# Side-chain swaps in a minibinder against YobU

A tryptophan on one helix of the target, touched by four binder side chains, is the landmark of this site. The target is YobU, a putative transcriptional regulator from Bacillus, and the binder is a 64-residue miniprotein that meets it with two helices. However plausible they look, the structures and binding effects here are all computed, not measured.

Target sequence: MGFSHITHLDLKRFAGLSQRTSNALEMTEERRIPALWDQLWKQDMSALLSQAEKDKSIIALYSNYEQETNGFYTFSVGTFQEYDDILPGPYENIDLPASAYAVFTSRIGPIEEIVLETWKEIWTWDKRHLRTFTGDFEMYDQNAAVPQRAQVNIYVAIKK

Starting binder: RLQTNEELKKTYKEIKKKSKEMVKEFEEELAKAGEENREVVEFKLMAPNIYVLHWLIAVTQFQQ

This is the structural model for those sequences.
């Protein structure tokens, strides 16, 4: 699949668990991303889900980029929030500013393959210079529920 | 220190093994769950299916 369309989203409120990391750090034994998933696994997530938008999609969020793809960023897993209440610790509350997004749609296939392939399409997109790195996310809804036959949308923030 | 490709393959296998164990544990938990906890267990089952993915994306982007 690949580039699908441009959309504009108003401010999005996110809540979830976060880790500060870099791609270089993930290449070492001090990698932080897998442990974030372990941490999520142990949480009582009732508050996170009860405040979530109706579809309760899992959001993987990349934010607070230091040097675009070359530095540290915040990786978070959680939900977009329906209400404006701040969820207490351990959750981090992150606001994504209103922005235009380029939406990339994966093919239907094994979730591990299709999401990575879609990122490779984004990394080589001829309009990637429009990216603002103000907050990018993957949306895992019911179309991602069957791991061998999943489809995922990835949103990358762009200039309008 | 940066891991070699051989070390990364071993790390991938370890993470995948843990993902499969987590899925199995929660499928058992879901089978026992009443209506009150079903959403939480279903959400937790989604997470292990993507457990290795974001680490894999990070290392792939670094190596490109």
């Amino acid at each position: 699949m690949g580039f699908s369309h441009i959309t504009h989203l108003d401010l999005k409120r996110f809540a979830g668990l976060s880790q500060r990391t870099s791609n270089a750090l993930e290449m070492t034994e001090e990698r932080r991303i897998p442990a974030l998933w372990d941490q999520l696994w142990k949480q009582d997530m009732s508050a996170l889900l009860s405040q979530a938008e109706k579809d309760k999609s899992i959001i993987a969020l990349y934010s607070n980029y230091e040097q675009e793809t070359n530095g540290f960023y915040t990786f978070s897993v959680g939900t977009f929030q329906e209400y404006d209440d701040i969820l207490p610790g351990p959750y981090e509350n992150i606001d994504l500013p209103a922005s235009a997004y380029a939406v990339f749609t994966s093919r239907i296939g094994p979730i591990e393959e299709i999401v990575l392939e879609t990122w490779k399409e984004i990394w080589t997109w001829d309009k990637r210079h429009l990216r603002t790195f103000t907050g990018d996310f993957e949306m895992y809804d019911q179309n991602a529920a069957v791991p061998q036959r999943a489809q995922v949308n990835i949103y990358v923030a762009i200039k309008k | 220190r940066l891991q070699t490709n051989e070390e990364l393959k071993k790390t991938y296998k370890e993470i995948k093994k843990k993902s499969k164990e987590m899925v199995k544990e929660f499928e058992e938990e879901l089978a026992k769950a009443g209506e009150e906890n079903r959403e939480v267990v279903e959400f937790k089952l989604m997470a292990p299916n993507i457990y290795v993915l974001h680490w894999l994306i990070a290392v792939t982007q670094f190596q490109q």

Each round makes one or more swaps in the template, the best binder so far.

1. Is the binder predicted to bind better with p.Met46Tyr + p.Trp55Ile? No, far worse. On the binder's second helix, Met46 rests against target Ile58 and Ala144, while Trp55 lies against target Glu26, Arg31 and Pro34 and hydrogen-bonds to the Glu26 backbone. The variant cannot be placed reliably on the target, and this round cannot divide the blame between the swaps.

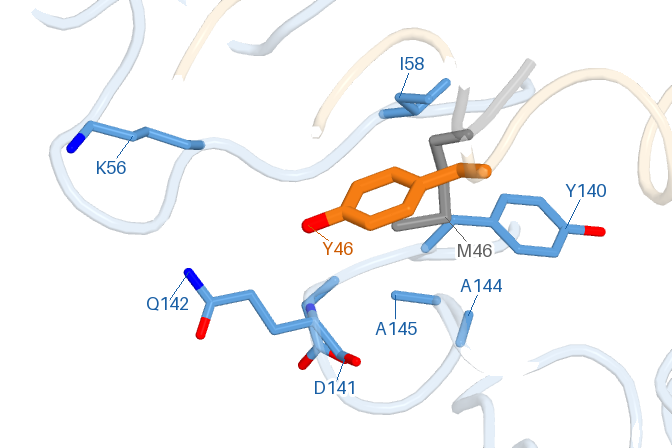
The p.Met46Tyr swap near target Ile58, Tyr140 and Ala144, with the old side chain gray, the new one orange and target residues blue. The close-ups each come from a single predicted structure, whose polar contacts are dashed; the description keeps to bonds found in a majority of the models.

2. Is p.Leu2Ala a predicted upgrade? No, more of a sidegrade. Leu2, in the binder's opening loop, leans on target Met27, whereas alanine only grazes Met27 and Thr28. The leucine's contact seems to contribute little.

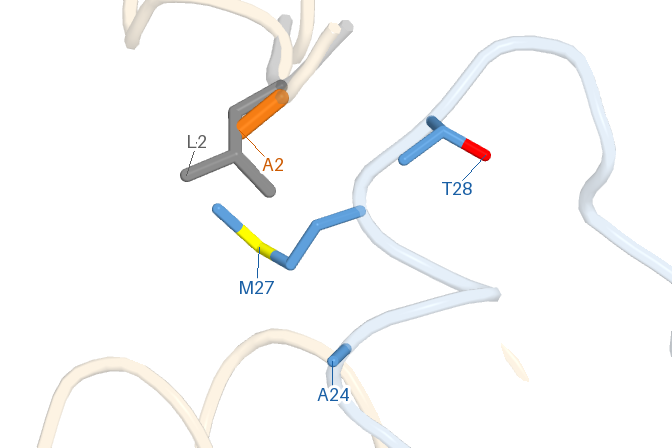
The p.Leu2Ala swap beside target Met27 and Thr28.

3. Could p.Leu53Phe + p.His54Leu cost the binder some of its grip? Yes, the predicted grip loosens greatly. Binder Leu53 touches target Glu112 and Val115. Its neighbor His54 nestles among target Trp37, Ala60, Phe75 and Tyr140, hydrogen-bonding to Glu138 and Tyr140. No dependable bound structure emerges for the variant. Leucine cannot make histidine's side-chain bonds, a plausible cause, though the bulkier Phe53 may also matter.

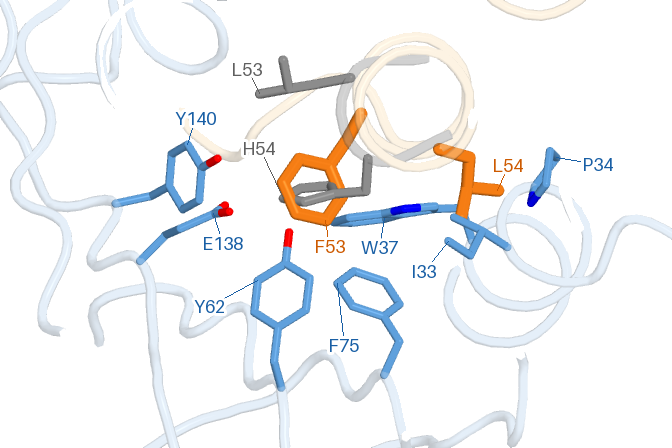
The p.Leu53Phe + p.His54Leu variant laid onto the template's pose, near target Trp37, Glu138 and Tyr140.

4. With a budget only for variants that improve binding, does p.Leu53Ile qualify? It doesn't; predicted binding is flat. Isoleucine keeps the contacts with target Glu112 and Val115 and adds Ile111, while binder Thr11 gains a hydrogen bond to target Arg31. These similarly sized hydrophobic side chains appear interchangeable here.

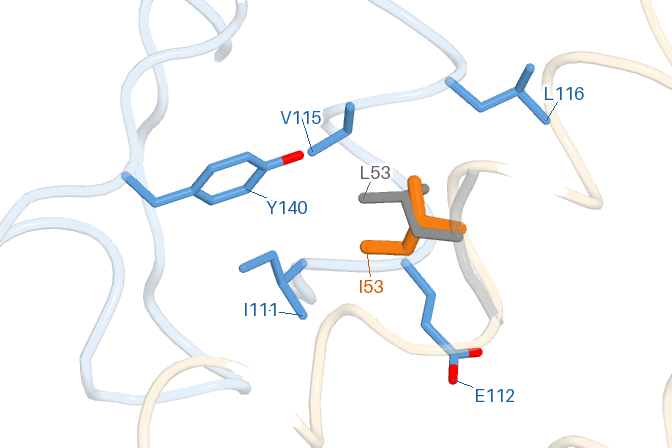
The p.Leu53Ile swap beside target Ile111, Glu112 and Val115.

5. Does p.Phe43Met confer improved recognition of the target? No; modelled recognition is essentially unaffected. Phe43, early in the binder's second helix, spans target Met45, Leu49, Ile58 and Thr79. Methionine retains only Leu49, and binder Val40 and Lys44 also lose contacts with this patch, so covering it fully seems unnecessary.

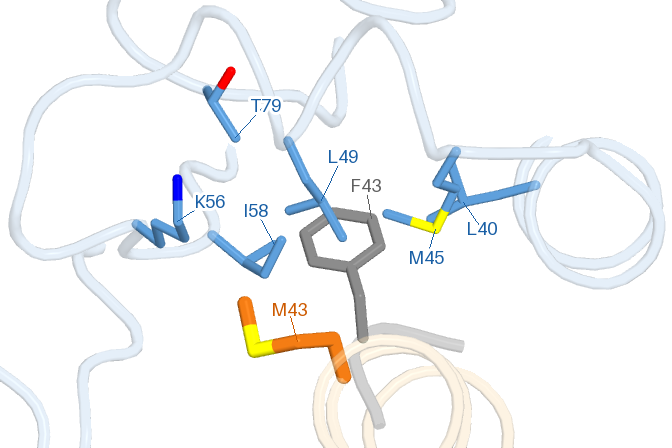
The p.Phe43Met swap among target Met45, Leu49, Ile58 and Thr79.

6. Does the binder bind better with p.Phe26Val + p.Phe62Tyr? No, it is predicted to bind about the same. At position 26 of the binder's first helix, valine touches target Trp41 as phenylalanine does. Near the binder's far end, tyrosine keeps the old ring's contacts with target Asn23, Ala24 and Met27. Keeping the same partners may explain the unchanged result.

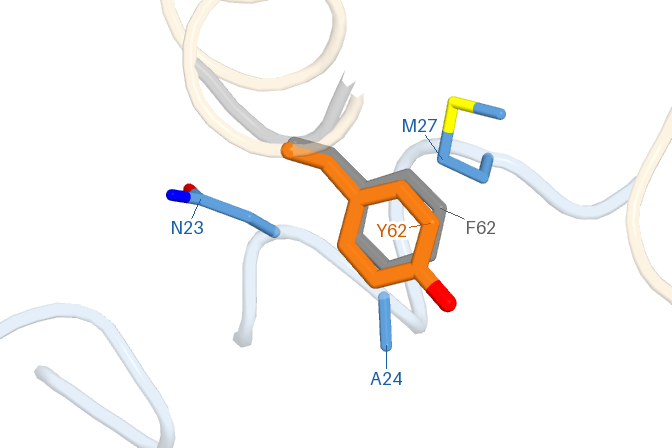
The p.Phe62Tyr swap beside target Asn23, Ala24 and Met27.

7. Is p.Trp55Asp an upgrade? No, a large predicted downgrade. The tryptophan's fit against target Glu26, Arg31 and Pro34 gives way to a complex too uncertain to interpret. Aspartate lacks both the broad ring and its hydrogen-bond donor, and losing these probably does the damage.

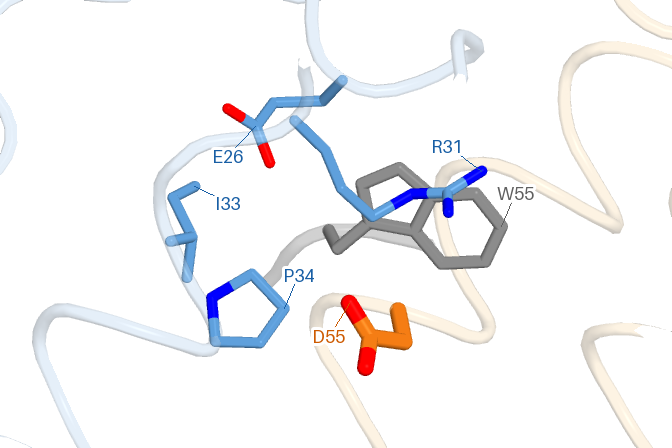
The p.Trp55Asp swap near target Glu26, Arg31 and Pro34.

8. Could p.Thr60Asp weaken the binder's hold? Yes, the computed grip loosens. Thr60, late in the binder's second helix, sits against target Leu116 and Trp123. Aspartate forms a salt bridge with target Lys120 but leaves Trp123, and binder Leu56 and Val59 lose contacts too. The bridge apparently does not repay the cost of putting a charge beside hydrophobic surface.

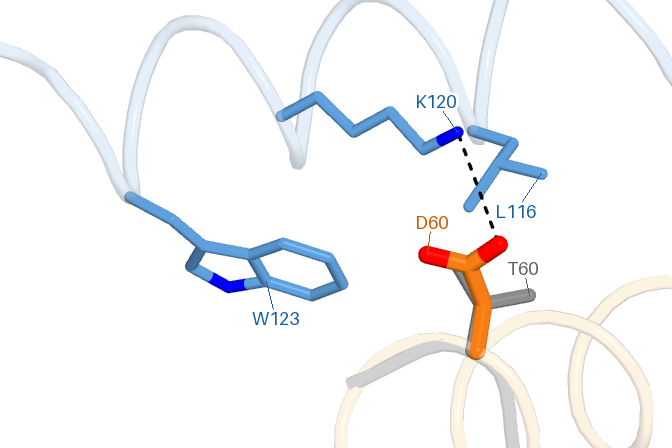
The p.Thr60Asp swap beside target Leu116, Lys120 and Trp123.

9. If only improved binders merit the expense, does p.Ala58Gln qualify? It doesn't; predicted binding drops sharply. Binder Ala58 fits against target Asn23 and Glu26. Glutamine keeps Glu26, reaches target Ile33 and Tyr73, and hydrogen-bonds to target Tyr62 and Tyr73, while binder Thr60 parts from target Trp123. These contacts do not explain so large a loss; crowding or burial of a polar group might.

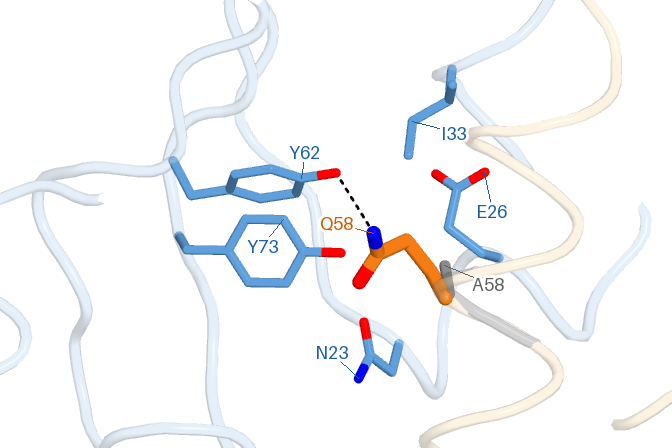
The p.Ala58Gln swap among target Glu26, Ile33, Tyr62 and Tyr73.

10. Does p.Trp55His improve recognition of the target? No, predicted recognition worsens greatly, and the starting design remains the template. No trustworthy placement emerges. Histidine is aromatic and can donate a hydrogen bond, so tryptophan's larger surface against target Glu26, Arg31 and Pro34 probably matters. That reading also fits the isoleucine and aspartate variants.

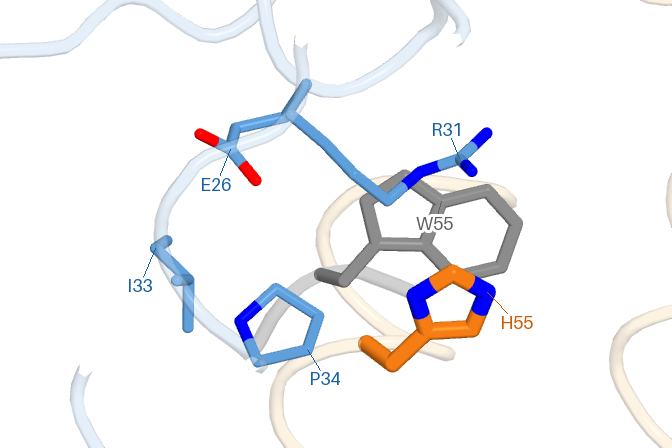
The p.Trp55His swap near target Glu26, Arg31 and Pro34.

11. Is the binder expected to bind better with p.Ile15Leu? Yes, better, and this variant becomes the template. Ile15, on the binder's first helix, scarcely reaches target Pro34, whereas leucine settles against it. Branching farther from the backbone probably suits the reach to the proline ring. The gain comes although binder Phe43 trades target Leu49 and Thr79 for Leu40, and binder Lys44 leaves target Met45.

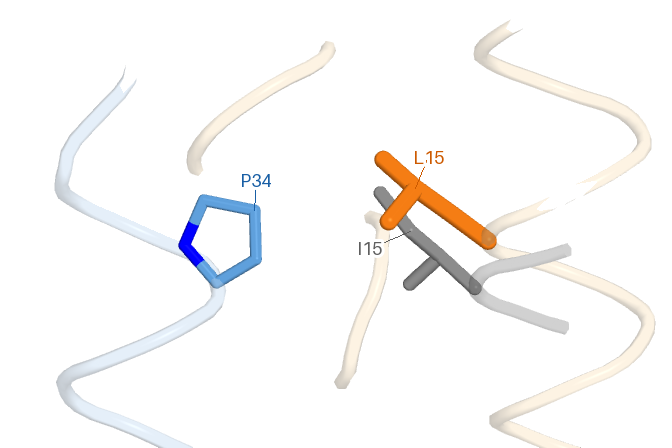
The p.Ile15Leu swap beside target Pro34.

12. Is p.Pro48Ala + p.Tyr51Phe an upgrade? Yes, a predicted upgrade, and both swaps join the template. Alanine, like proline, touches target Trp41. Phenylalanine keeps tyrosine's contacts with target Pro34 and Trp37, gives up Asp38 and its hydrogen bond, and gains Trp41. Removing proline may steady the binder's second helix, and removing the hydroxyl may suit the largely nonpolar surroundings, but neither swap is tested alone.

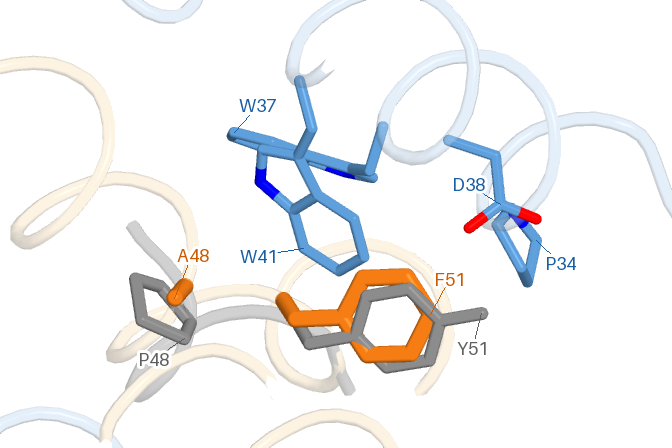
The p.Pro48Ala + p.Tyr51Phe swaps along target Pro34, Trp37, Asp38 and Trp41.

13. Could p.Thr60Val + p.Gln63Met cost the binder some grip? No, the modelled grip stays about as before, and the template is unchanged. Valine keeps threonine's contacts with target Leu116 and Trp123, and methionine takes over glutamine's with target Met27. Read with round 8, this suggests that binder position 60 accepts small uncharged side chains, with or without a hydroxyl.

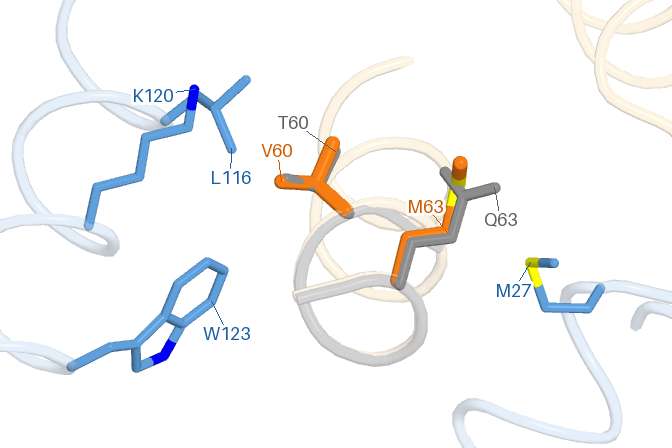
The p.Thr60Val + p.Gln63Met swaps with target Met27, Leu116 and Trp123.

14. Does p.Leu2Gln earn a place in a budget reserved for improvements? It doesn't; computed binding is flat. Glutamine lies against target Met27 as leucine does. Like the alanine result, this points to a tolerant loop position.

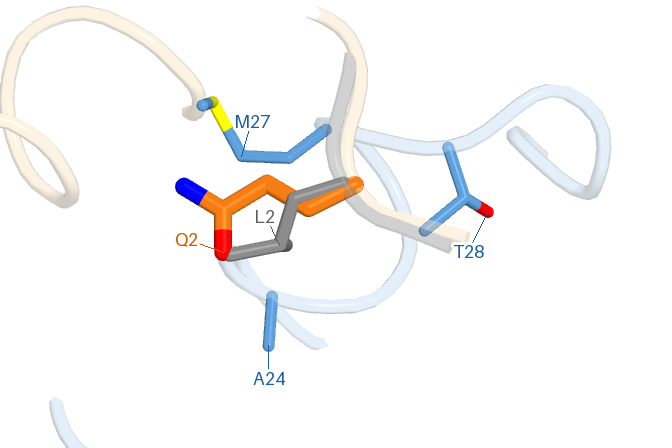
The p.Leu2Gln swap near target Ala24, Met27 and Thr28.

15. Does p.Met22Lys + p.Val52Gln confer better recognition? No; predicted recognition is much the same. Lysine preserves methionine's contact with target Trp41, plausibly through its long hydrocarbon stem. At binder position 52, valine and glutamine both merely brush target Glu112, so little seems at stake there.

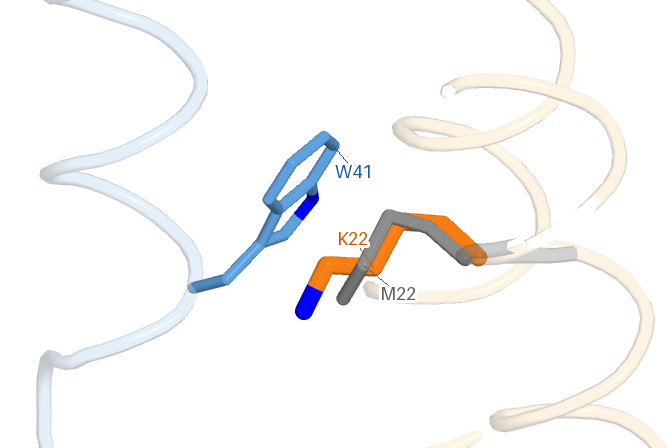
The p.Met22Lys swap beside target Trp41.

16. Does the binder bind better with p.Phe51Leu? No, about the same in the prediction, so Phe51 stays in the template. Leucine loses target Pro34 but still meets Trp37 and Trp41, and adds a backbone hydrogen bond with Trp37. Hydrophobic bulk seems sufficient here, even without a ring.

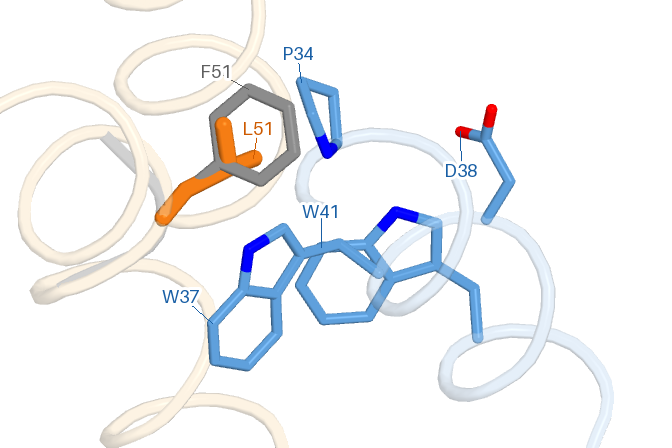
The p.Phe51Leu swap among target Pro34, Trp37 and Trp41.

17. Is p.Phe26Thr an upgrade? Yes, a computed upgrade, and it enters the template. Phenylalanine rests against target Trp41, whereas threonine hydrogen-bonds to it. Binder Glu25 now touches that tryptophan too, though binder Lys44 loses its bond to the Trp41 backbone. Similarly sized valine brings no gain in round 6, which points to the hydroxyl, although that round has a second swap and an earlier template.

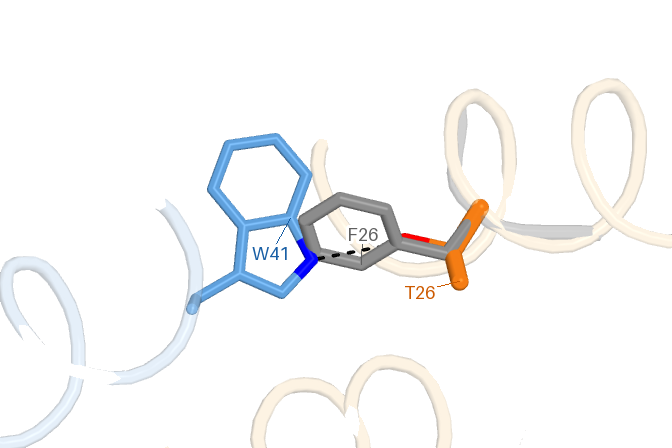
The p.Phe26Thr swap beside target Trp41.

The best design overall carries p.Ile15Leu + p.Phe26Thr + p.Pro48Ala + p.Tyr51Phe. It is predicted to bind far better than the start, and its interface is modelled with confidence.

Final binder: RLQTNEELKKTYKELKKKSKEMVKETEEELAKAGEENREVVEFKLMAANIFVLHWLIAVTQFQQ

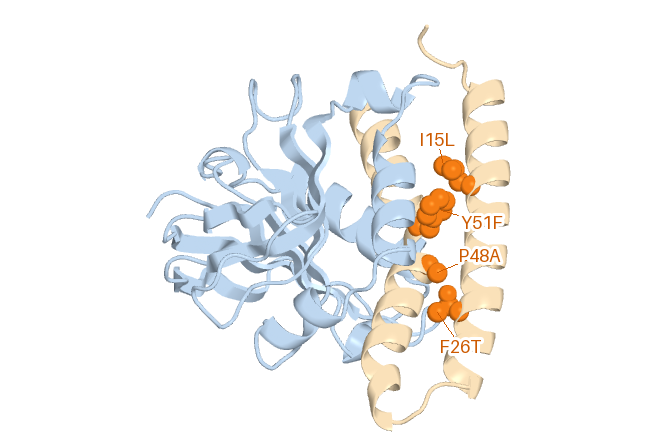
The whole final complex, with the target pale blue, the binder pale orange and side chains that differ from the start as orange spheres.

Against YobU, the predictions favor an interface carried mainly by the binder's second helix. The clearest requirement is Trp55, lying against target Glu26, Arg31 and Pro34. Binder His54, bonded to target Glu138 and Tyr140, probably matters too, though it is only changed in a pair. The same helix does best with little Ala58, a small uncharged residue at 60, and Ala48 together with phenylalanine or leucine at 51. On the first helix, the predictions favor Leu15 against target Pro34 and Thr26 hydrogen-bonded to target Trp41.

Binder positions 2, 22, 43, 52, 62 and 63 tolerate the alternatives tried, and 53 accepts leucine or isoleucine. The predictions argue against a smaller side chain at 55, a long polar one at 58 or a negative charge at 60, even where the swap adds hydrogen bonds or a salt bridge.